Nanobody design against thioredoxin

Target, thioredoxin: MAKIVSTEEFREEIKNGVTLVDFFATWCGPCKMLAPVLEELATEMEGKAKIIKVDIDESAELADEFRISSVPTMMIFKDGKQEDMMVGFLPKDRIKETLEAHV

Starting nanobody (both chains numbered sequentially): QLQLVESGGGLVQPGGSLRLSCEASGFLSRIIVSYWYRQAPGKQRELVAFITSSGIIKYADSVKGRFTISRDNAKNTVYLQMNSLRPEDTAIYYCVTAVDYEFALRFYWGKGTPVTVSS

Here is the predicted structure of the unmutated complex.
């Protein structure tokens, strides 16, 4: 299950391992389309990578820090370092391919 | 191409009022959310308020009861009525618009309008 995290939780979650972060907003149609895709992917990547979500309206400081200019924006972190970014809705296999390249 | 022009900023005494306006032009009817953000010198930008195309409104706790966001669709303009202004409201205020674009929503920022609250 892709957990929606607070700013503090975000910082803890990205520290170790490979984490995909979905920056989203509740009013965002493409974000709503992406949500079930990420739930499936979270299941398939269990033990390999974590998938978390950040609501940019609840964590505006994170949106500012990472200069989020579109939603959805997915970022891949490895051991606290940003390694990759994808913007907009993508099908599961495209996201999985990119995520697995960092595992 | 969407352009946002803010106006209504200026110098005002504590307890006073200002009305900020943000007029959108260029991009037709795909605006989904309009925001006001602000940034004080040396601080991070912070969300002040937003209004969705469906009429959902949210305010930052620091401005609730003092600020009101509203929209005039005929003028493509979003307003921020700021009452009971305090020195800590001093900042550059930015209009931000989320626009539906293919498989994503994109944010567009105005250039900002400065507001100074001081005696």
């Amino acid at each position: 299950m892709a957990k929606i995290v607070s700013t503090e939780e975000f910082r803890e979650e990205i520290k170790n391992g490979v984490t995909l972060v979905d920056f989203f907003a509740t009013w965002c149609g493409p974000c709503k389309m992406l949500a079930p895709v990420l739930e499936e992917l979270a299941t398939e990547m269990e033990g390999k990578a974590k998938i978390i979500k950040v609501d940019i309206d609840e964590s505006a400081e994170l949106a500012d820090e990472f200069r989020i200019s579109s939603v959805p924006t997915m970022m891949i972190f490895k051991d606290g370092k940003q390694e990759d970014m994808m913007v907009g809705f993508l099908p599961k296999d495209r996201i999985k391919e990119t995520l697995e390249a960092h595992v | 191409q969407l352009q946002l022009v803010e106006s209504g900023g200026g110098l005002v005494q504590p307890g006073g009022s200002l009305r900020l306006s943000c007029e959108a032009s260029g991009f037709l009817s795909r605006i989904i959310v309009s925001y006001w953000y602000r940034q004080a010198p040396g601080k991070q930008r912070e969300l002040v308020a937003f209004i969705t195309s469906s009429g959902i409104i949210k305010y930052a706790d620091s401005v609730k009861g003092r600020f009101t966001i509203s929209r005039d669709n005929a003028k493509n303009t979003v307003y921020l009525q700021m009452n009971s202004l305090r020195p800590e409201d001093t900042a550059i205020y930015y209009c931000v618009t989320a626009v539906d674009y293919e498989f994503a929503l994109r944010f567009y920022w105005g250039k900002g309008t400065p507001v100074t609250v001081s005696s």

Nothing was measured in a lab; every structure and outcome was a computed prediction.

Design 1. V33A+V99L. Binder Val33, in CDR1, had packed against target Trp27, while Val99, in CDR3, had no stable contact. Predicted binding versus the starting nanobody: advantage to the variant, and both swaps were kept. Ala33 still met Trp27, and Leu99 found no partner. Binder Ile32 and Thr52 closed in on the tryptophan, while Ala98 and Phe107 left it and Tyr35 lost its hydrogen bond to it. The smaller side chain may have let its neighbors repack, though neither swap was tested alone.

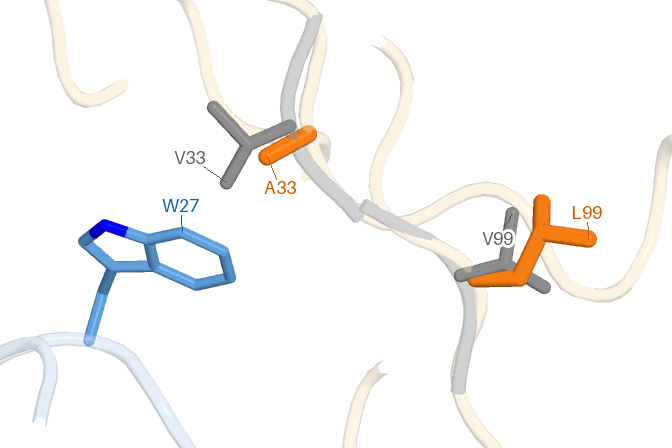
V33A+V99L with target Trp27, showing old side chains in gray, new ones in orange and target residues in blue. Here and below, any dashes link polar atoms that lie close in one sampled model; the description keeps to bonds found in a majority of the models.

Design 2. A33W+I56K+L105Y+R106L. Binder Ala33 had rested on target Trp27, which CDR2's Ile56 grazed. In CDR3, Leu105 had lain against target Trp27, Cys28, Pro30 and Val71, and Arg106 had brushed target Ser69 and Ser70. Computed call: far worse than design 1. The nanobody could not be placed reliably, so no new contacts could be read. Large rings at 33 and 105 may have crowded the tryptophan.

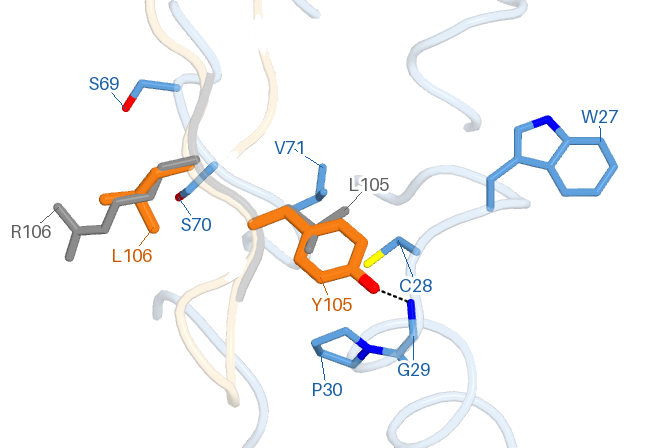
L105Y+R106L near target Trp27, Pro30, Ser70 and Val71.

Design 3. T52M+A104Y+R106S. Binder Thr52, in CDR2, had touched target Trp27. Ala104 had skimmed target Pro30, Val71, Pro72 and Gly88, and Arg106 the two target serines. In predicted binding, this was a long step backward from the best design so far. Met52 kept the tryptophan contact, Tyr104 touched the target only lightly, and Ser106 hydrogen-bonded to target Ser70. Among other shifts, binder Ile32 left Trp27 and binder Phe50 left target Asp57, suggesting that the added bulk disturbed the fit.

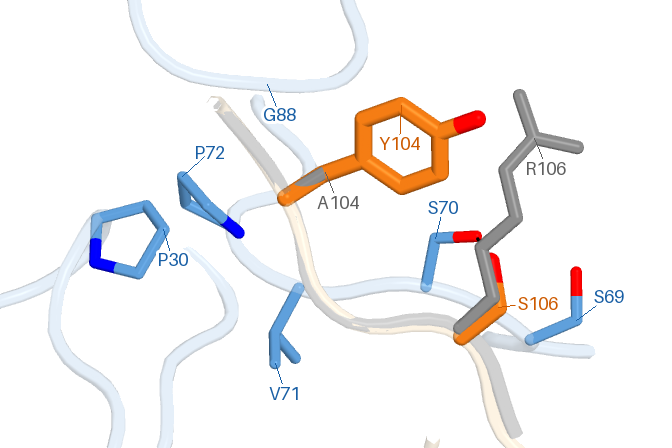
A104Y+R106S beside target Pro30, Ser69 through Pro72, and Gly88.

Design 4. Y35V+I56T+F103I. Binder Tyr35, in CDR1, had spanned target Trp27 and Asp57, hydrogen-bonding to the latter. Binder Ile56 had grazed Trp27, and CDR3's Phe103 had met target Phe89 through packing and a backbone hydrogen bond. With these swaps included, the binder was expected to fall far short of the best design so far. Ile103 preserved both Phe89 contacts, Thr56 had none, and Val35 reached only Trp27. Valine lacks tyrosine's length and hydroxyl, a plausible cost even though binder Tyr37 picked up a bond to Asp57.

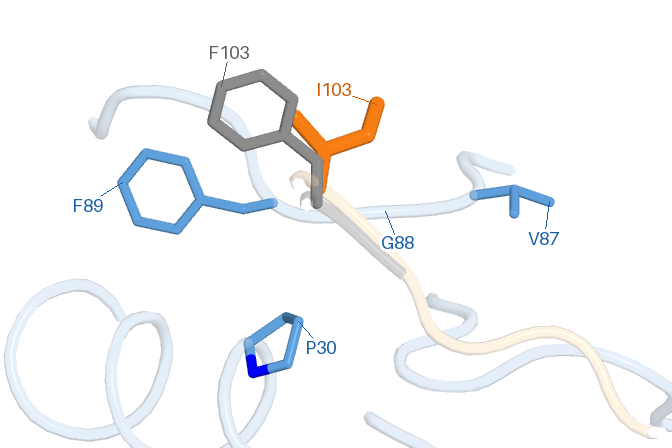
F103I with target Pro30, Val87, Gly88 and Phe89.

Design 5. I32S+K58E+E102V+R106T. Binder Ile32 had leaned on target Trp27, and CDR2's Lys58 had formed a salt bridge with target Glu58 and a hydrogen bond to the backbone of target Asp57. Glu102 had lightly touched target Pro30, and Arg106 the target serines. Relative to the best design so far, the modelled interaction was neither stronger nor weaker, and the swaps were dropped. Ser32 only grazed Trp27, the salt bridge vanished, and Thr106 bonded to target Ser70. Either the lost contacts mattered little or the other swaps offset them.

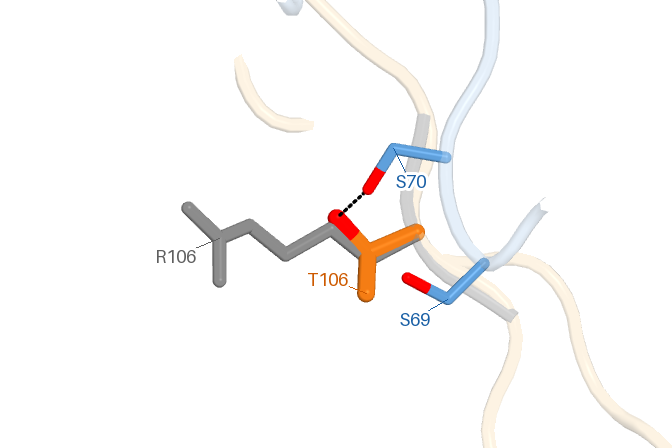
R106T next to target Ser69 and Ser70.

Design 6. Y35F+A104G+R106K+F107W. Binder Tyr35 had bonded to target Asp57, while Ala104 and Arg106 had made glancing contacts. CDR3's Phe107 had nestled against target Ile56, Ser69, Ser70 and Val71, pairing backbones with Ser69. Predicted binding versus the best design so far: a large advantage to design 1. No trustworthy arrangement emerged. Possible causes included the missing hydroxyl at 35, a loop loosened by glycine and an oversized ring at 107.

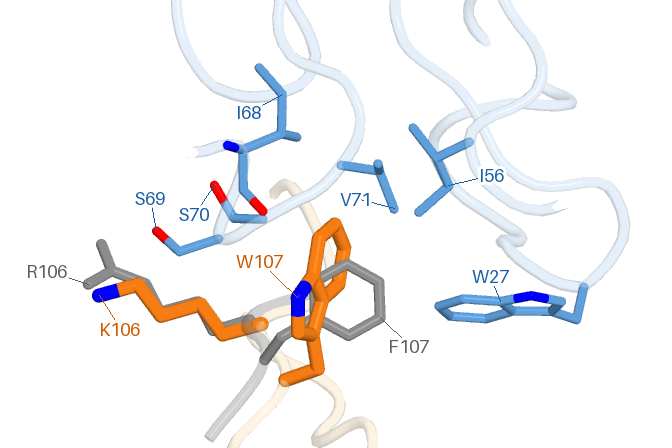
F107W+R106K among target Trp27, Ile56 and Ile68 through Val71.

Design 7. A33F+L105I+F107A. Binder Ala33 and Leu105 had both touched target Trp27, and Leu105 and Phe107 had paired backbones with target Val71 and Ser69, respectively. Computed call: much worse. The complex was too uncertain to show contacts. Removing the Phe107 ring probably left hydrophobic surface uncovered, although bulk at 33 or branching near the backbone at 105 could also have hurt.

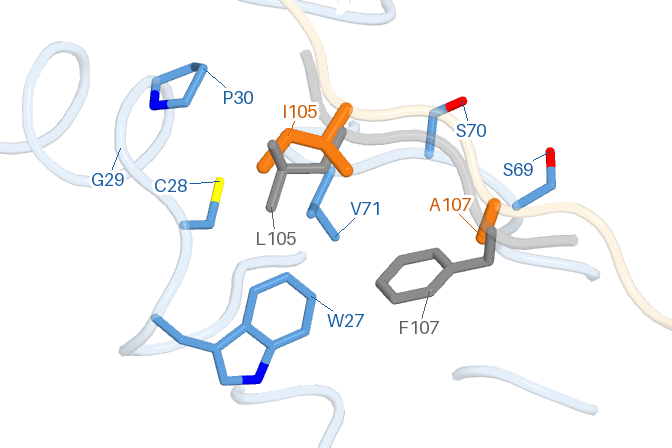
L105I+F107A with target Trp27 through Pro30 and Ser69 through Val71.

Design 8. A104P+L105A+R106E. Binder Leu105 had covered target Trp27, Cys28, Pro30 and Val71, flanked by the light contacts of Ala104 and Arg106. For predicted binding, this was a major setback from the best design so far. Ala105 kept Trp27 and the backbone bond to Val71, while Pro104 and Glu106 both pressed against target Ser70. The loss could have come from proline constraining the loop, the charge reversal at 106, or reduced packing in combination with these.

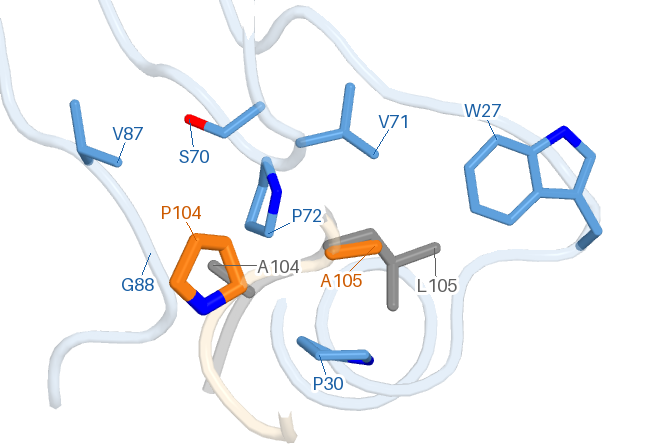
L105A+A104P near target Trp27, Pro30, Ser70 and Val71.

Design 9. K58R+E102I+F103Y. Binder Lys58 had engaged target Glu58 and the backbone of target Asp57, Glu102 had brushed target Pro30, and Phe103 had lain against target Phe89. Carrying these swaps, the binder was predicted to underperform the best design so far. Ile102 and Tyr103 reproduced the old contacts, and Arg58 kept the salt bridge but lost the bond to Asp57. Design 5 had lost that bond without a net penalty, so the contacts offered no clear explanation.

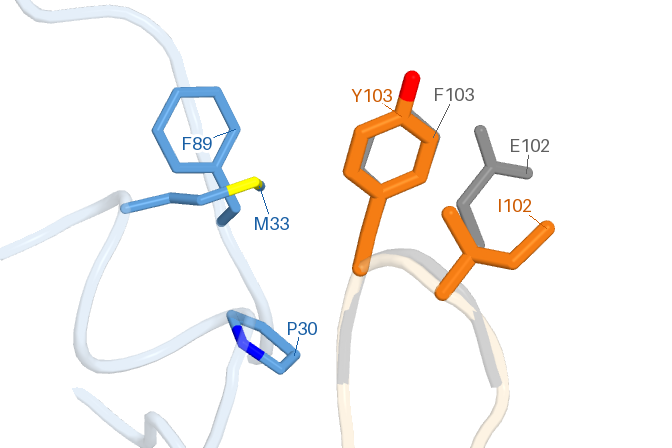
F103Y+E102I beside target Pro30, Met33 and Phe89.

Design 10. I32L+F103Y+L105A. Binder Ile32 had touched target Trp27, Phe103 had met target Phe89, and Leu105 had covered the patch around target Cys28 and Val71. Relative to the best design so far, the predicted interaction became stronger, and all three swaps were carried forward. Leu32 and Ala105 both met Trp27. Tyr103 and Ala105 packed less than their predecessors but retained their backbone bonds. Binder Tyr35 regained its bond to Trp27, Ala98 returned to that ring, and framework Leu47 reached target Ala60. The nanobody may have seated itself better, but F103Y and L105A had each appeared in a losing design, so context probably mattered.

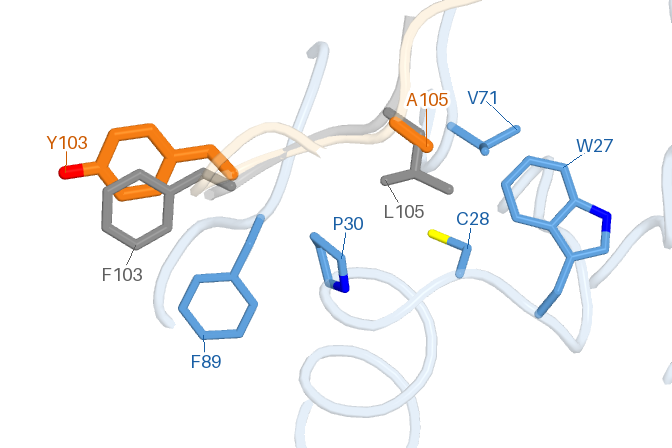
L105A+F103Y with target Trp27, Cys28, Pro30, Val71 and Phe89.

Design 11. A104H+A105M+F107A. Binder Ala104 had skimmed the surface around target Pro72, Ala105 had touched target Trp27, and Phe107 had contacted target Trp27, Ile56 and Ser69 through Val71. Predicted binding versus the best design so far: advantage to design 10, by a wide margin. The model found no dependable placement. As in design 7, the missing Phe107 ring was a likely contributor, here confounded with two enlarged side chains.

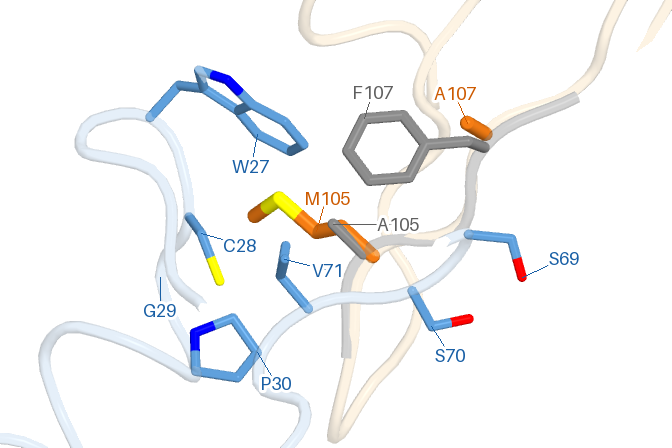
A105M+F107A near target Trp27, Cys28 and Ser69 through Val71.

Design 12. F50S+E102F+A104Q+A105L. Binder Phe50, in CDR2, had rested against target Asp57, Glu102 and Ala104 had grazed target Pro30, and Ala105 had met target Trp27. Computed call: far worse. Ser50 lost touch with the target, and Phe102 remained peripheral. Gln104 bonded to target Ser70, Leu105 recovered packing with target Cys28 and Val71, and binder Arg45 formed a salt bridge with target Asp64. These additions may have been worth less than the ring at 50.

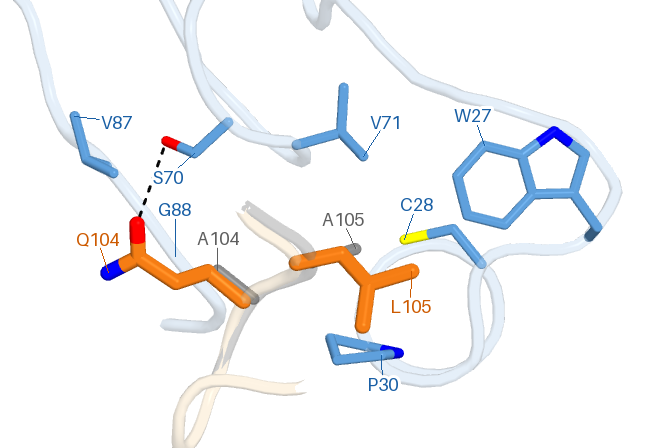
A105L+A104Q beside target Trp27, Cys28, Ser70 and Val71.

Design 13. Y35H+F50R+A105L. Binder Tyr35 had hydrogen-bonded to target Trp27 and Asp57, with Ala105 against the former and Phe50 against the latter. In modelled binding, this was a large step back from the best design so far. His35 touched Trp27 but made neither bond, and binder Leu32 came away from the ring. Arg50 formed a salt bridge with Asp57, and Leu105 broadened its contacts. Charge pairing apparently could not replace the two original aromatics, though the leucine may have shared the blame.

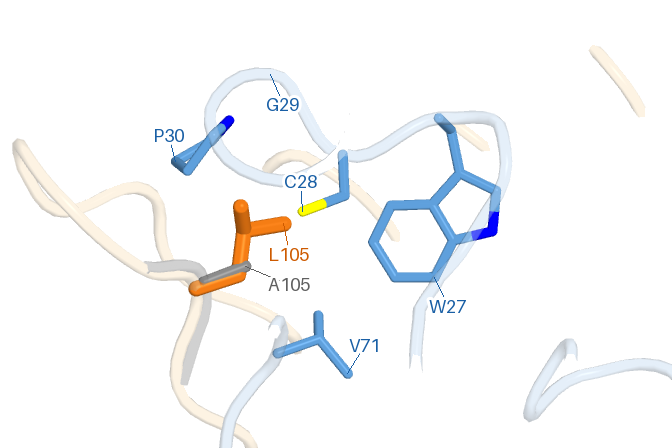
A105L with target Trp27 through Pro30 and Val71.

Design 14. L28V+A33V. In the binder's CDR1, Leu28 had made no lasting contact, and Ala33 had sat against target Trp27. With both swaps included, the binder was expected to track the best design so far closely, and design 10 stayed in place. Val28 remained off the interface and Val33 kept the tryptophan contact, suggesting that either small side chain fitted at 33.

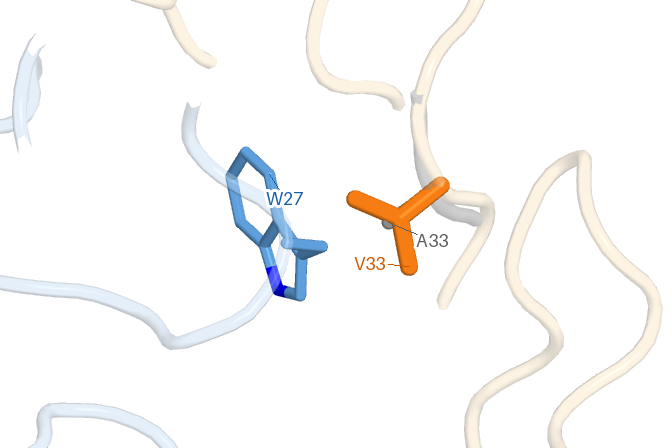
A33V against target Trp27.

Design 15. L28V+Y101G+A104D. Binder Leu28 had lacked a steady partner, Tyr101 had brushed target Pro30, and Ala104 had skimmed target Ser70 and its surroundings. Relative to the best design so far, the predicted interaction neither strengthened nor weakened, and nothing was kept. Val28 and Gly101 changed no contacts, while Asp104 packed against Ser70 and hydrogen-bonded to it. The ring at 101 seemed dispensable, and the extra bond brought no evident benefit.

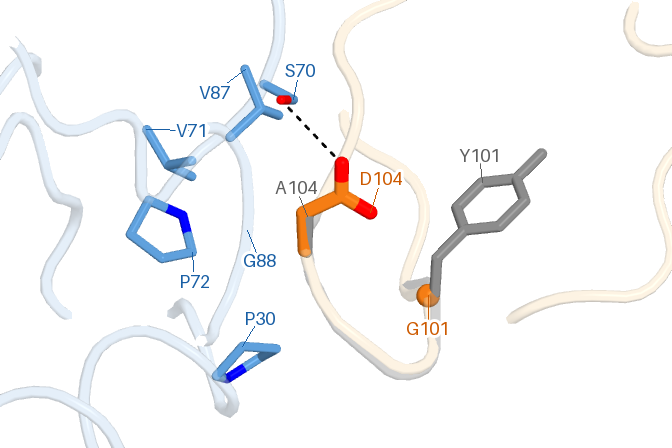
A104D+Y101G near target Pro30, Ser70, Pro72 and Gly88.

Design 16. Y101F+E102M. Binder Tyr101 and Glu102 had each made only slight contact with target Pro30. Predicted binding versus the best design so far: a tie, leaving design 10 as the base. Phe101 and Met102 were just as marginal, probably lying too far out for their greater hydrophobicity to count.

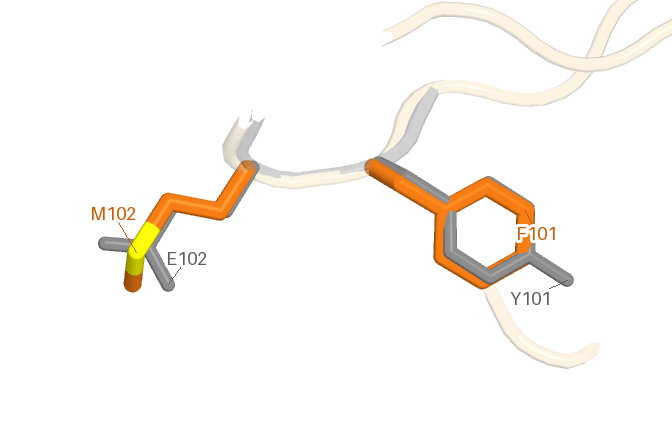
Y101F+E102M, with no target residue near enough to draw.

Design 17. A33F+A98V+E102N+A104K. Binder Ala33 and CDR3's Ala98 had both packed against target Trp27, while Glu102 and Ala104 had grazed target Pro30. Computed call: much worse. The binding arrangement was unreliable, as in both earlier designs with an aromatic at 33. Crowding around the tryptophan was a reasonable guess, though the lysine at 104 could not be excluded.

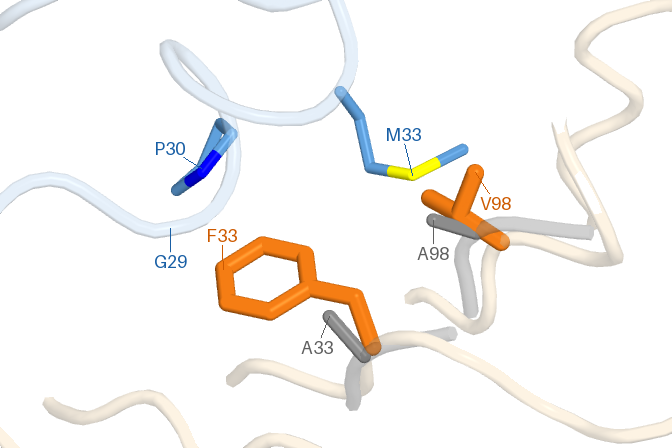
A33F+A98V with target Gly29, Pro30 and Met33, the old binder overlaid on the new pose.

Design 18. L28V+A33V+S53K+D100L. Binder Ala33 had touched target Trp27, whereas Leu28, CDR2's Ser53 and CDR3's Asp100 had no consistent contacts. In predicted binding, this was an improvement over the best design so far, and all four swaps were kept. Leu100 now packed against target Pro30, and framework Gln44 reached target Glu61 and Asp64. Val33 stayed on Trp27, while Val28 and Lys53 had no steady partners. Since L28V+A33V alone had tied, the gain probably involved S53K, D100L or both. Leucine would suit the nonpolar proline ring, and the added net positive charge might suit this acidic target.

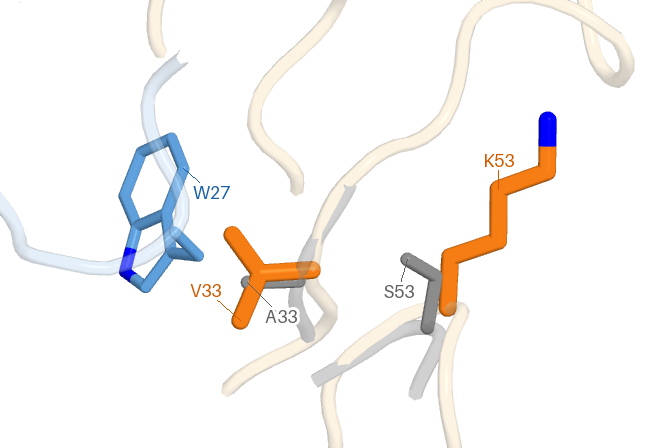
A33V+S53K with target Trp27.

Design 19. F50N+K58N+A98E+R106H. Binder Phe50 had met target Asp57, Lys58 had paired with target Glu58, Ala98 had touched target Trp27, and Arg106 had brushed the target serines. With these swaps, the binder was expected to trail the best design so far badly. No credible complex was obtained. Likely costs were a charged glutamate against the tryptophan, the lost ring at 50 and less positive charge facing an acidic surface.

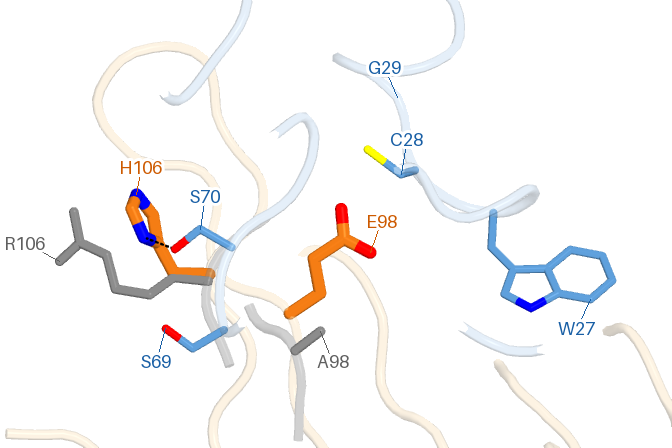
R106H+A98E near target Trp27, Cys28, Gly29, Ser69 and Ser70.

Design 18 was the best overall, with a confidently modelled interface and far better predicted binding than the start. It carried L28V+I32L+S53K+V99L+D100L+F103Y+L105A, position 33 having returned to valine.

Final sequence: QLQLVESGGGLVQPGGSLRLSCEASGFVSRILVSYWYRQAPGKQRELVAFITKSGIIKYADSVKGRFTISRDNAKNTVYLQMNSLRPEDTAIYYCVTALLYEYAARFYWGKGTPVTVSS

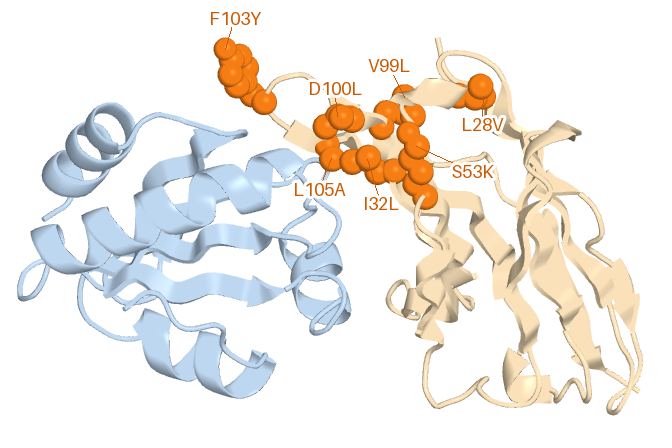
The final complex, with the target in pale blue, the binder in pale orange and side chains changed from the start as orange spheres.

The predictions favored a close, uncharged fit around target Trp27: an aliphatic residue at binder position 32, alanine or valine at 33, threonine at 52 and alanine at 98. They also favored binder Tyr35, which hydrogen-bonded to both Trp27 and target Asp57, with binder Phe50 alongside. In CDR3, positions 103, 105 and 107 paired backbones with target Phe89, Val71 and Ser69. The leading designs had an aromatic at 103, leucine or alanine at 105, and always phenylalanine at 107. At the edges, the best design placed Leu100 on target Pro30, Lys58 opposite target Glu58, and framework Gln44, Arg45 and Leu47 along the target helix containing Ala60 and Asp64.

The predictions disfavored designs with large rings at binder position 33, larger residues at 98, or replacements for Tyr35, Phe50 or Phe107. Changes at 101 and 102 and extra hydrogen bonds to target Ser70 showed no benefit. Because swaps always came in groups, these preferences were inferred from patterns across designs.